# Tuning a minibinder against a cyanovirin-N domain protein

The target, a cyanovirin-N domain protein from Nostocales: MKLPFRGFALLTIASSLLTINFGISLPAQAAISCEPGTVIYHPNNSLATCLLAQDMNVQVSSPVAGTSNFPCKAKSYILFDEKGQFTSCELSEKIQIRNGNLVETCPAEYRVKLAVSDKGVVSITCTPS

The starting binder, a helical miniprotein of 77 residues: SEKVERFKGYFVYYFRQLRQNGLLALEAARHAFRAMVLTVRDEPDREPTEEEKAEMREFAREELAEGLEEQAREAQQ

In silico complex, binder last:
């Protein structure tokens, strides 16, 4: 019976293509690890918020301010705007915040919020959770 | 107030999504409330007042009660 051999080869190729399709987003899923069922989308289907399953470092780049890193805490909500840009999280470790000439410490377990002005300036607010 | 009305819209929309994700009504309401209070706090206007927060909590409790009734009806099928 040689007919089953050729059928198996076709099924193998099809299975590989399906696996590759899901694999496109696999690195993105590892980058943001959400507690199951907690993902919420904006009406435009971009990620709005989820409950983080693990600590994660969020890197934000600005033409004006350069690159900033925000260590976001597991088991807390991370928020994004409708453009997919990071807006808010609870910190897993303290950071230094520069607003103009002032440098302040935002403690761990406080919430940082990013706001972008009409001129593209990013301001950072630090509040207790 | 306008801030409370925006919260209500956010809450209903996201509560429904979380229920569709398979969360039970209590967990869906908890997540929707916590996330949407943060969303309202992150808006560029002002912080919600204590009275506004109480209205948000009451609204969420009412929506949860309706969700629990719906969940119970679904379980009878």
């Amino acid at each position: 019976m040689k007919l089953p051999f050729r059928g198996f080869a076709l099924l193998t190729i099809a299975s590989s293509l399906l696996t590759i399709n899901f694999g496109i987003s696999l690195p993105a899923q590892a980058a943001i690890s959400c507690e199951p069922g907690t993902v919420i989308y904006h009406p435009n289907n971009s990620l709005a918020t989820c409950l983080l399953a693990q600590d994660m470092n969020v890197q934000v780049s600005s033409p004006v301010a350069g690159t900033s890193n925000f260590p976001c805490k597991a088991k807390s909500y991370i928020l994004f705007d409708e453009k997919g840009q990071f807006t808010s999280c609870e910190l897993s470790e303290k950071i230094q915040i520069r607003n103009g000439n002032l440098v302040e410490t935002c403690p761990a377990e406080y919430r940082v919020k990013l706001a972008v002005s009409d001129k593209g300036v990013v301001s950072i607010t630090c509040t207790p959770s | 107030s306008e801030k409370v009305e925006r919260f209500k819209g956010y809450f209903v929309y996201y509560f429904r999504q979380l229920r569709q994700n398979g969360l039970l009504a209590l967990e869906a309401a908890r997540h929707a409330f916590r996330a949407m209070v943060l969303t309202v706090r992150d808006e560029p206007d002002r912080e919600p007042t204590e009275e506004e927060k109480a209205e948000m909590r009451e609204f969420a409790r009412e929506e949860l009660a309706e969700g629990l009734e719906e969940q119970a009806r679904e379980a009878q099928q």

The binder meets the target mainly through two helices. Helix 1 lays Tyr13, Tyr14, Gln17, Leu18 and Asn21 along the target loop from Gly37 to Pro43. Helix 2 brings His31, Arg34, Ala35, Leu38 and Asp42 against target strands bearing Tyr77, Leu79, Ser88, Arg111 and Lys113.

All structures and binding effects here are computed estimates, untested by experiment. Each mutant is built on and compared with the best design so far, called the parent, and only an improvement replaces it. Mutations always refer to the binder.

## Mutant 1

Ala25→Thr and Ala72→Glu are modeled together, and they appear to impair binding severely. Neither alanine, in helices 2 and 3 respectively, has a steady target contact, yet the mutant cannot be placed reliably on the target. Larger side chains may disturb the binder's own packing, though neither mutation can be singled out.

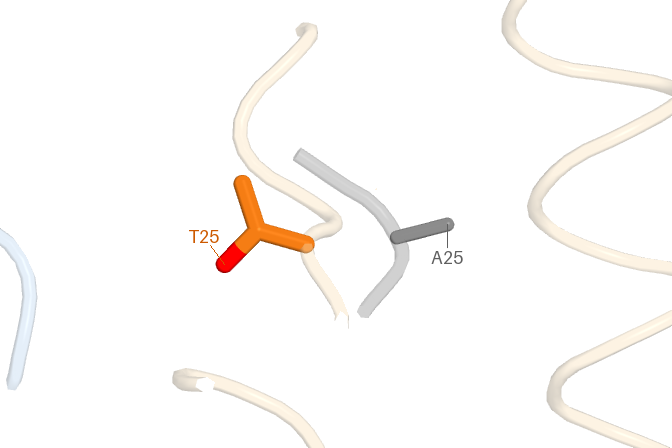
Ala25→Thr overlaid on the parent's pose, with the old side chain gray and the new one orange; target residues, blue in close-ups, are too distant to appear. These views use one predicted model apiece and draw its polar contacts as dashes; the description keeps to bonds found in a majority of the models.

## Mutant 2

With Lys3→Ala and Met36→Ala, the binder is predicted to hold the target more firmly. Neither position, in helices 1 and 2 respectively, keeps contact with the target before or after. Elsewhere, binder Asp45 gains a salt bridge to target Lys113, which suggests an indirect effect. Credit cannot be divided between the mutations, and both pass into the new parent.

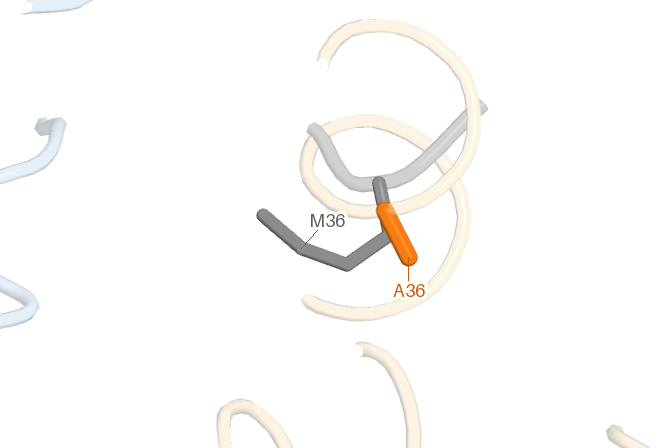
Met36→Ala, with the old binder overlaid on the new pose and no target residue near enough to draw.

## Mutant 3

Leu23→Val leaves predicted binding about level with the parent's. Either side chain at this loop position rests against target Gly37, so a smaller hydrophobic group seems sufficient. Binder Asn21 loses its hydrogen bonds to the target backbone at Gly37 and Val39, without evident net cost. The parent stays.

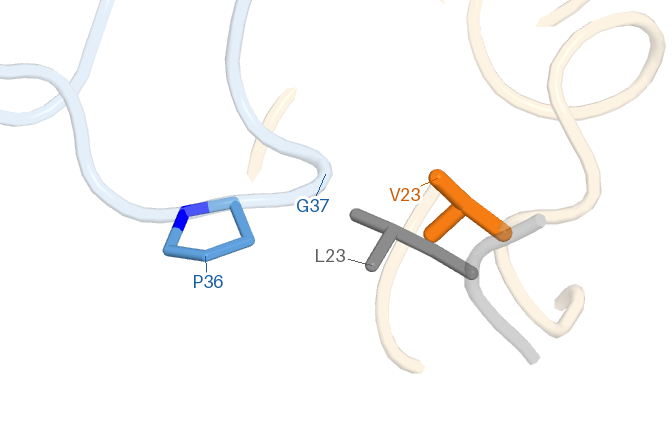
Leu23→Val beside target Pro36 and Gly37.

## Mutant 4

The computed affinity of the mutant pairing Leu23→Val with Arg34→Lys probably stays level with the parent's. In helix 2, lysine preserves the packing against target Tyr77 and avoids arginine's close approach to the similarly charged target Arg111. Val23 still meets target Gly37, binder Asn21 again loses its hydrogen bonds, and binder Gln17 gains contact with target Tyr41. These changes may cancel, or each may matter little.

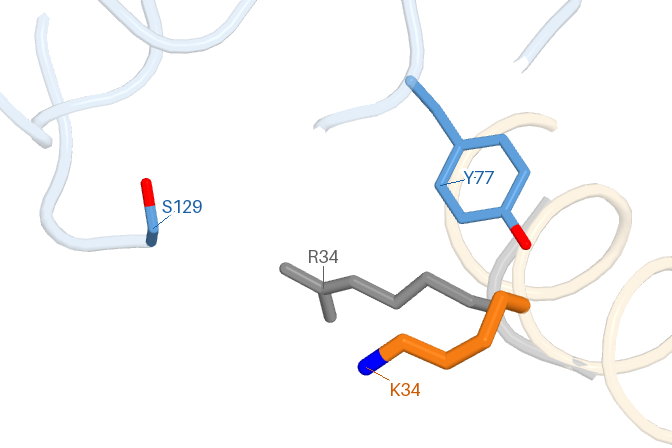
Arg34→Lys with target Tyr77 and Ser129.

## Mutant 5

The modeled change is Leu18→Gln, and it appears to weaken binding greatly. Leucine in helix 1 lies against target Thr38 and Ile40, whereas glutamine retains only Ile40. A polar amide is probably a poor partner for the nonpolar parts of these side chains, and leucine is retained.

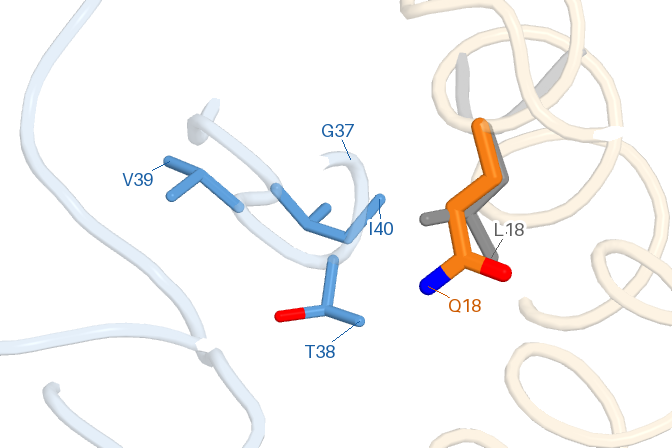
Leu18→Gln facing target Gly37, Thr38, Val39 and Ile40.

## Mutant 6

With Arg16→Lys, the binder is expected to hold the target about as firmly as before. Neither residue at this helix 1 position makes a lasting target contact, and the positive charge is conserved, which plausibly explains the neutral result.

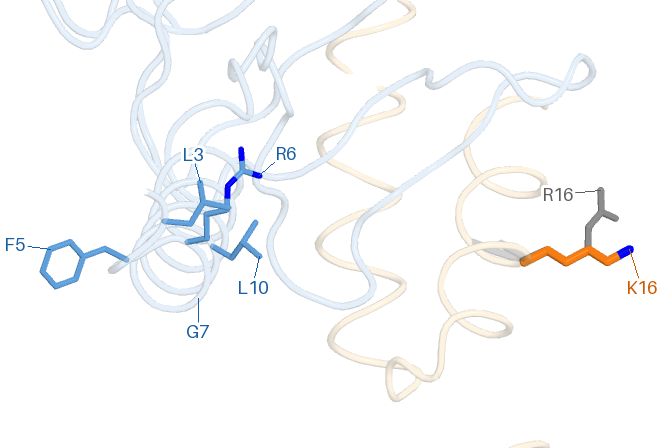
Arg16→Lys with target Leu3, Phe5, Arg6, Gly7 and Leu10.

## Mutant 7

Glu63→Gln leaves computed binding essentially flat. The mutation removes a negative charge from helix 3 while preserving side-chain shape. Neither version steadily engages the target, so this charge seems to matter little.

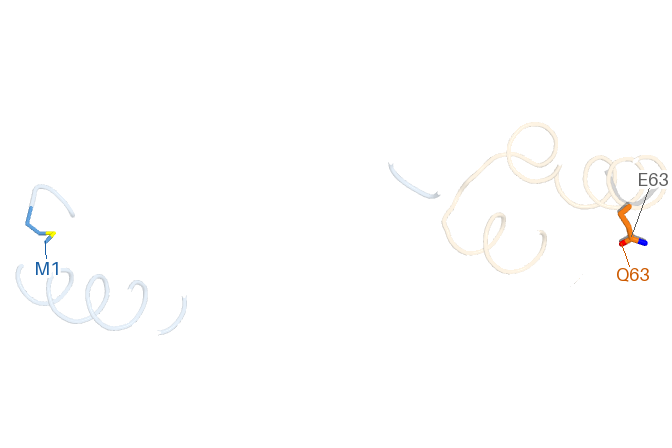
Glu63→Gln with target Met1.

## Mutant 8

The Gln17→Trp mutant's affinity is predicted to sink far below the parent's. Glutamine in helix 1 leans on target Ile40 and hydrogen-bonds to the backbone of target Tyr41. With tryptophan, no dependable bound arrangement emerges. Its large, rigid ring may not fit so close to the target loop.

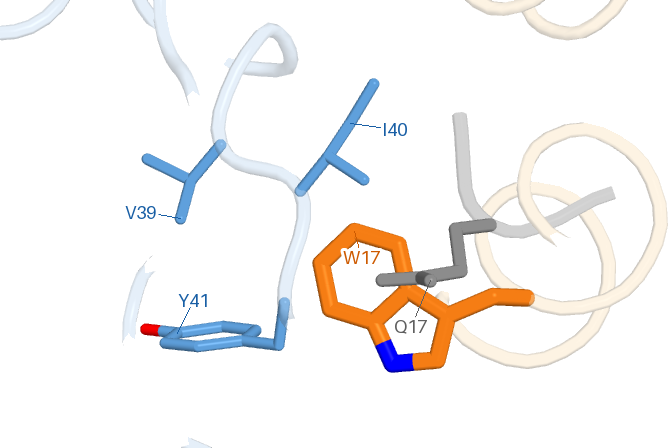
Gln17→Trp beside target Val39, Ile40 and Tyr41.

## Mutant 9

Modeling Gln17→Arg suggests that binding is largely unaffected. Arginine keeps the contact with target Ile40 but gives up the hydrogen bond to target Tyr41. That bond therefore looks dispensable, at least when a flexible side chain can still lie along Ile40. The parent keeps glutamine.

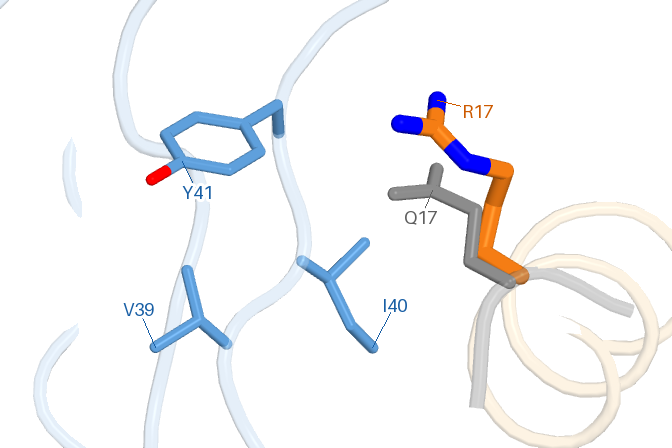
Gln17→Arg beside target Val39, Ile40 and Tyr41.

## Mutant 10

With Arg34→Lys alone, the binder's predicted grip is about the same. Both residues have a long hydrocarbon stem that can rest against target Tyr77, and both make that contact. The close approach to target Arg111 disappears without benefit, suggesting that any repulsion there costs little.

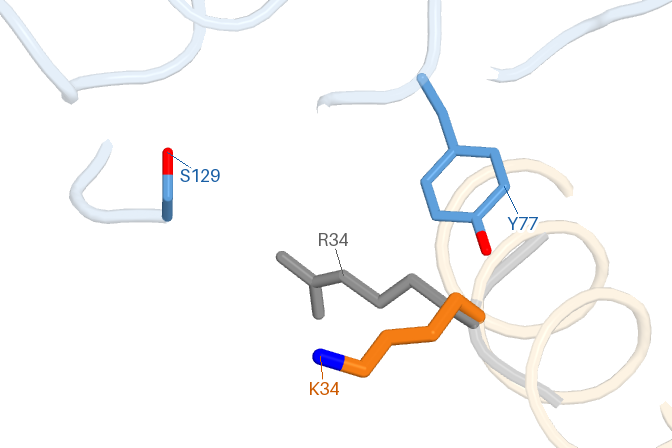
Arg34→Lys near target Tyr77 and Ser129.

## Mutant 11

Lys53→Tyr raises predicted binding above the parent's. This helix 3 position has no persistent target contact with either side chain. Binder Asp42 gains a hydrogen bond to target Thr87, while target Lys113 loses its bond to the Asp42 backbone and its salt bridge to binder Asp45. These exchanges do not clearly explain the gain. Tyr53 is carried forward.

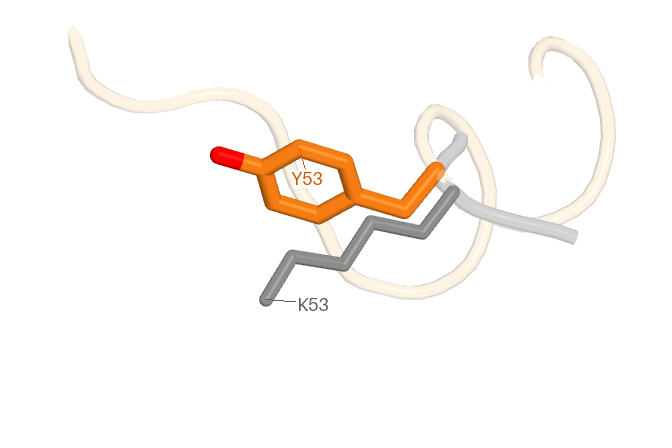
Lys53→Tyr, with no target residue close enough to show.

## Mutant 12

The affinity of the Gln17→Val and His31→Phe double mutant is expected to fall far below the parent's. In the parent, Gln17 meets target Ile40 and Tyr41, while His31 in helix 2 touches target Thr38 and hydrogen-bonds to target Tyr77. Neither replacement side chain can form hydrogen bonds, and valine favors helices less. The mutant's placement is uncertain, and either mutation could be responsible.

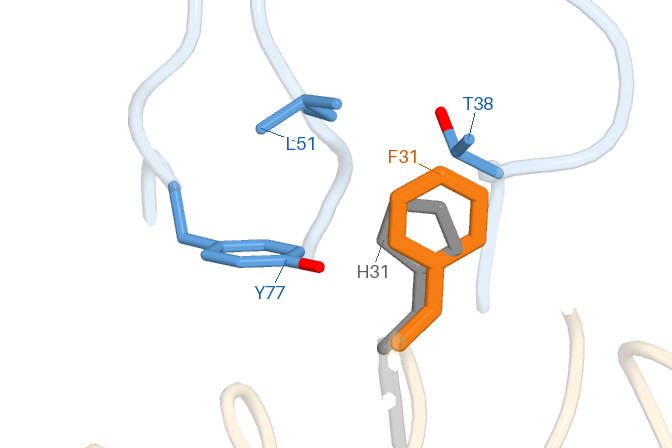
His31→Phe among target Thr38, Leu51 and Tyr77.

## Mutant 13

Gln17→Tyr is modeled next, and it appears to impair binding sharply. Tyrosine contacts target Ile40 and Tyr41 but lacks glutamine's bond to the backbone. Binder Asn21 lets go of target Gly37, and binder His31 loses its packing against target Tyr77, although binder Asp45 regains its salt bridge. As with tryptophan, a bulky ring may unsettle the surrounding fit.

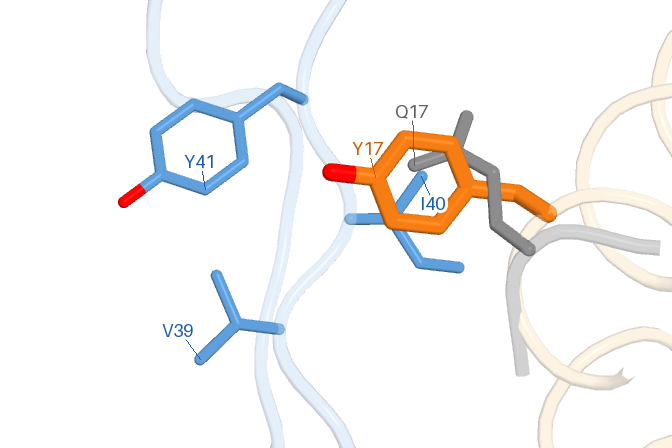
Gln17→Tyr beside target Val39, Ile40 and Tyr41.

## Mutant 14

With Asn21→Val, the binder is predicted to hold the target much less firmly. Asparagine in helix 1 hydrogen-bonds to the target backbone at Gly37 and Val39, while valine makes no stable contact. Binder Tyr13, Gln17 and His31 also lose interactions. Since mutant 3 sheds the Asn21 bonds without penalty, the damage here may reflect this wider loosening.

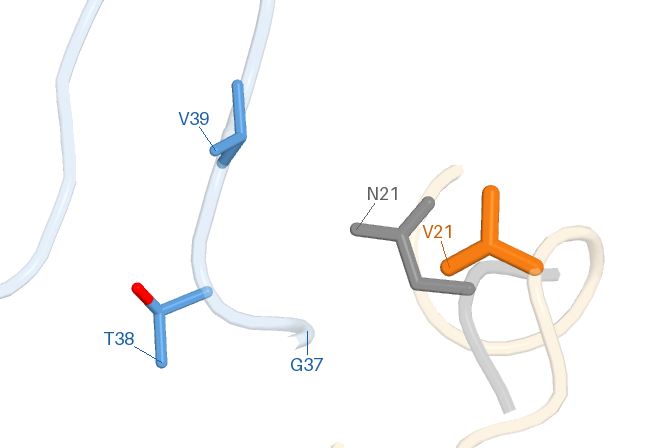
Asn21→Val facing target Gly37, Thr38 and Val39.

## Mutant 15

Leu18→Pro sends computed binding steeply down. Leucine's packing against target Thr38 and Ile40 gives way to a glancing contact with target Gly37, and binder Asn21 loses its hold on the loop. Proline may distort helix 1, and like glutamine it probably fails to provide the hydrophobic cover this site favors.

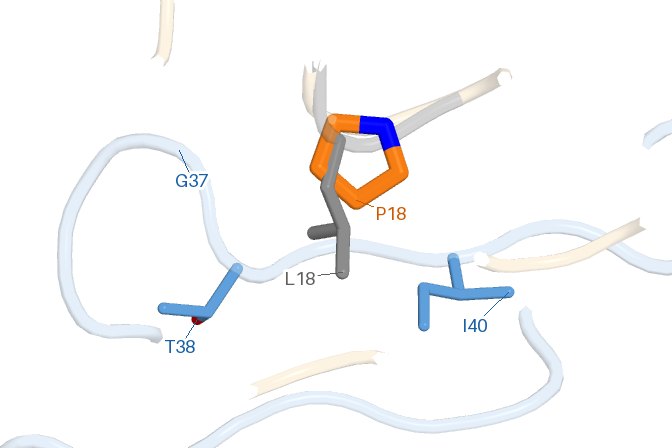
Leu18→Pro with target Gly37, Thr38 and Ile40.

## Mutant 16

The Leu38→Gln mutant's modeled affinity probably remains close to the parent's. Leucine in helix 2 touches target Tyr77, Leu79 and Arg111. Glutamine gives up Tyr77, which binder Ala35 now meets, and adds a hydrogen bond to Arg111, while binder Arg41 loses its bond to target Thr127. Having a polar partner may be why glutamine is tolerated here, unlike at position 18. Leucine stays in the parent.

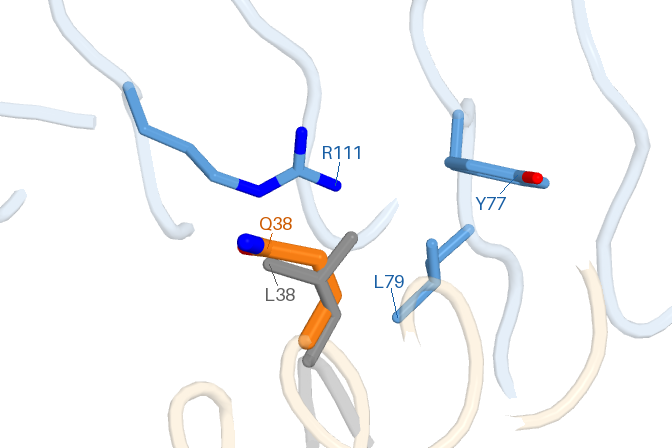
Leu38→Gln among target Tyr77, Leu79 and Arg111.

## Mutant 17

Modeled together, Gln17→Ala and Leu38→Lys appear to weaken binding drastically. No trustworthy complex results, so the new contacts are unknown. Alanine may be too short to replace glutamine against target Ile40, and lysine would put a positive charge where leucine meets target Arg111. The pairing cannot separate these explanations.

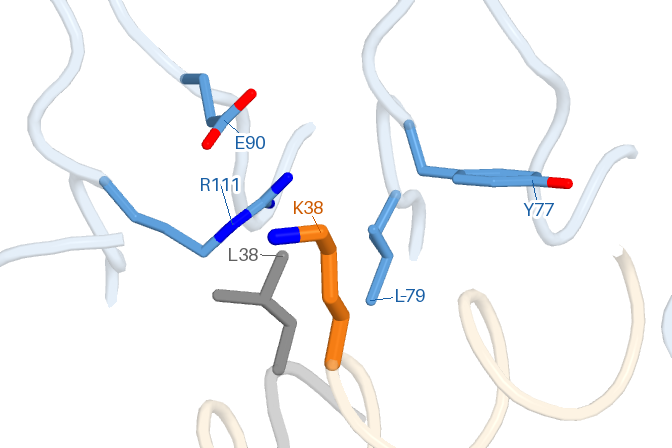
Leu38→Lys with target Tyr77, Leu79, Glu90 and Arg111.

## Mutant 18

With Asp42→His, the binder is computed to hold on about as firmly as the parent. Aspartate in helix 2 hydrogen-bonds to target Thr87 and Ser88. Histidine instead bonds to the backbone of target Leu114 and lies against target Thr87 and Lys113. Binder Asp45 recovers its salt bridge, but binder Arg34 and Arg41 sit near positive target residues, and Arg41 loses its bond to target Thr127. The trade seems even, and aspartate stays.

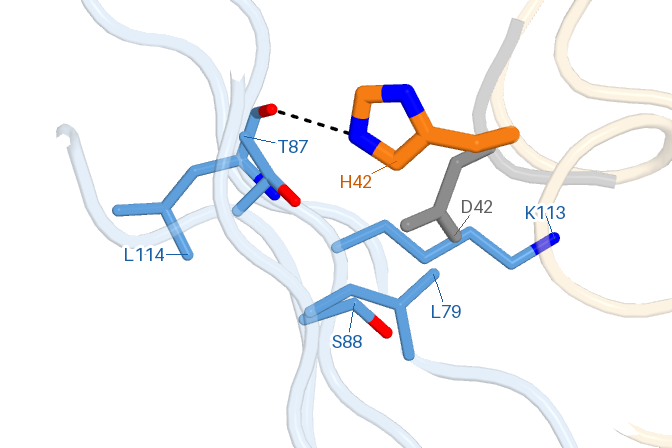
Asp42→His with target Leu79, Thr87, Ser88, Lys113 and Leu114.

## Mutant 19

Pro44→Leu moves predicted binding up from the parent's. Neither residue steadily touches the target, but target Lys113 regains a hydrogen bond with the backbone of binder Asp42 and a salt bridge with binder Asp45. Removing proline may let the end of helix 2 settle more favorably. The mutation is kept.

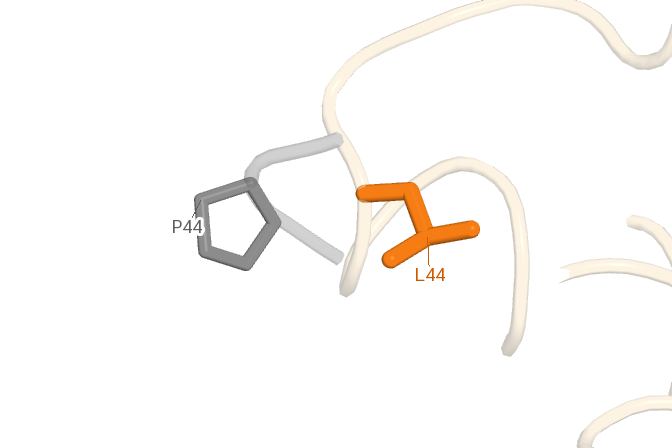
Pro44→Leu, with the old binder overlaid on the new pose and no target residue within drawing range.

## The resulting design

Mutant 19 is the best design overall, carrying Lys3→Ala, Met36→Ala, Pro44→Leu and Lys53→Tyr. It is predicted to bind far better than the start, and its interface is modeled with confidence.

Its sequence: SEAVERFKGYFVYYFRQLRQNGLLALEAARHAFRAAVLTVRDELDREPTEEEYAEMREFAREELAEGLEEQAREAQQ

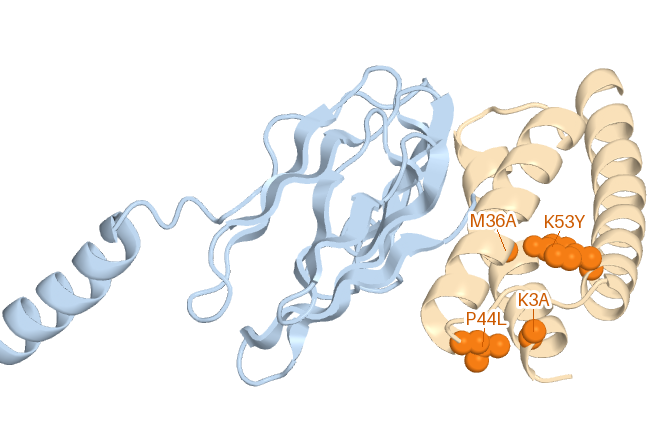
The final complex, with the target pale blue, the binder pale orange and side chains that differ from the start as orange spheres.

## What this target wants from a binder

Along the target's Gly37 to Pro43 loop, the predictions favor hydrophobic leucine at binder position 18, asparagine at 21 facing the backbone, and a flexible glutamine or arginine at 17. Binder Tyr13, Tyr14 and His31 also contact this loop, though none is varied alone. The substitutions to avoid are tryptophan or tyrosine at 17, glutamine or proline at 18, and valine at 21.

The target's strands appear more accommodating. They accept arginine or lysine at binder position 34, leucine or glutamine at 38, and aspartate or histidine at 42. Binder Asp45 pairs with target Lys113 in the final design, but that salt bridge does not consistently track improvement.

All the retained mutations lie at positions without steady target contact, although mutant 1 shows that such changes can also be costly. The predictions thus favor preserving the residues that grip the target loop while varying the scaffold that supports them.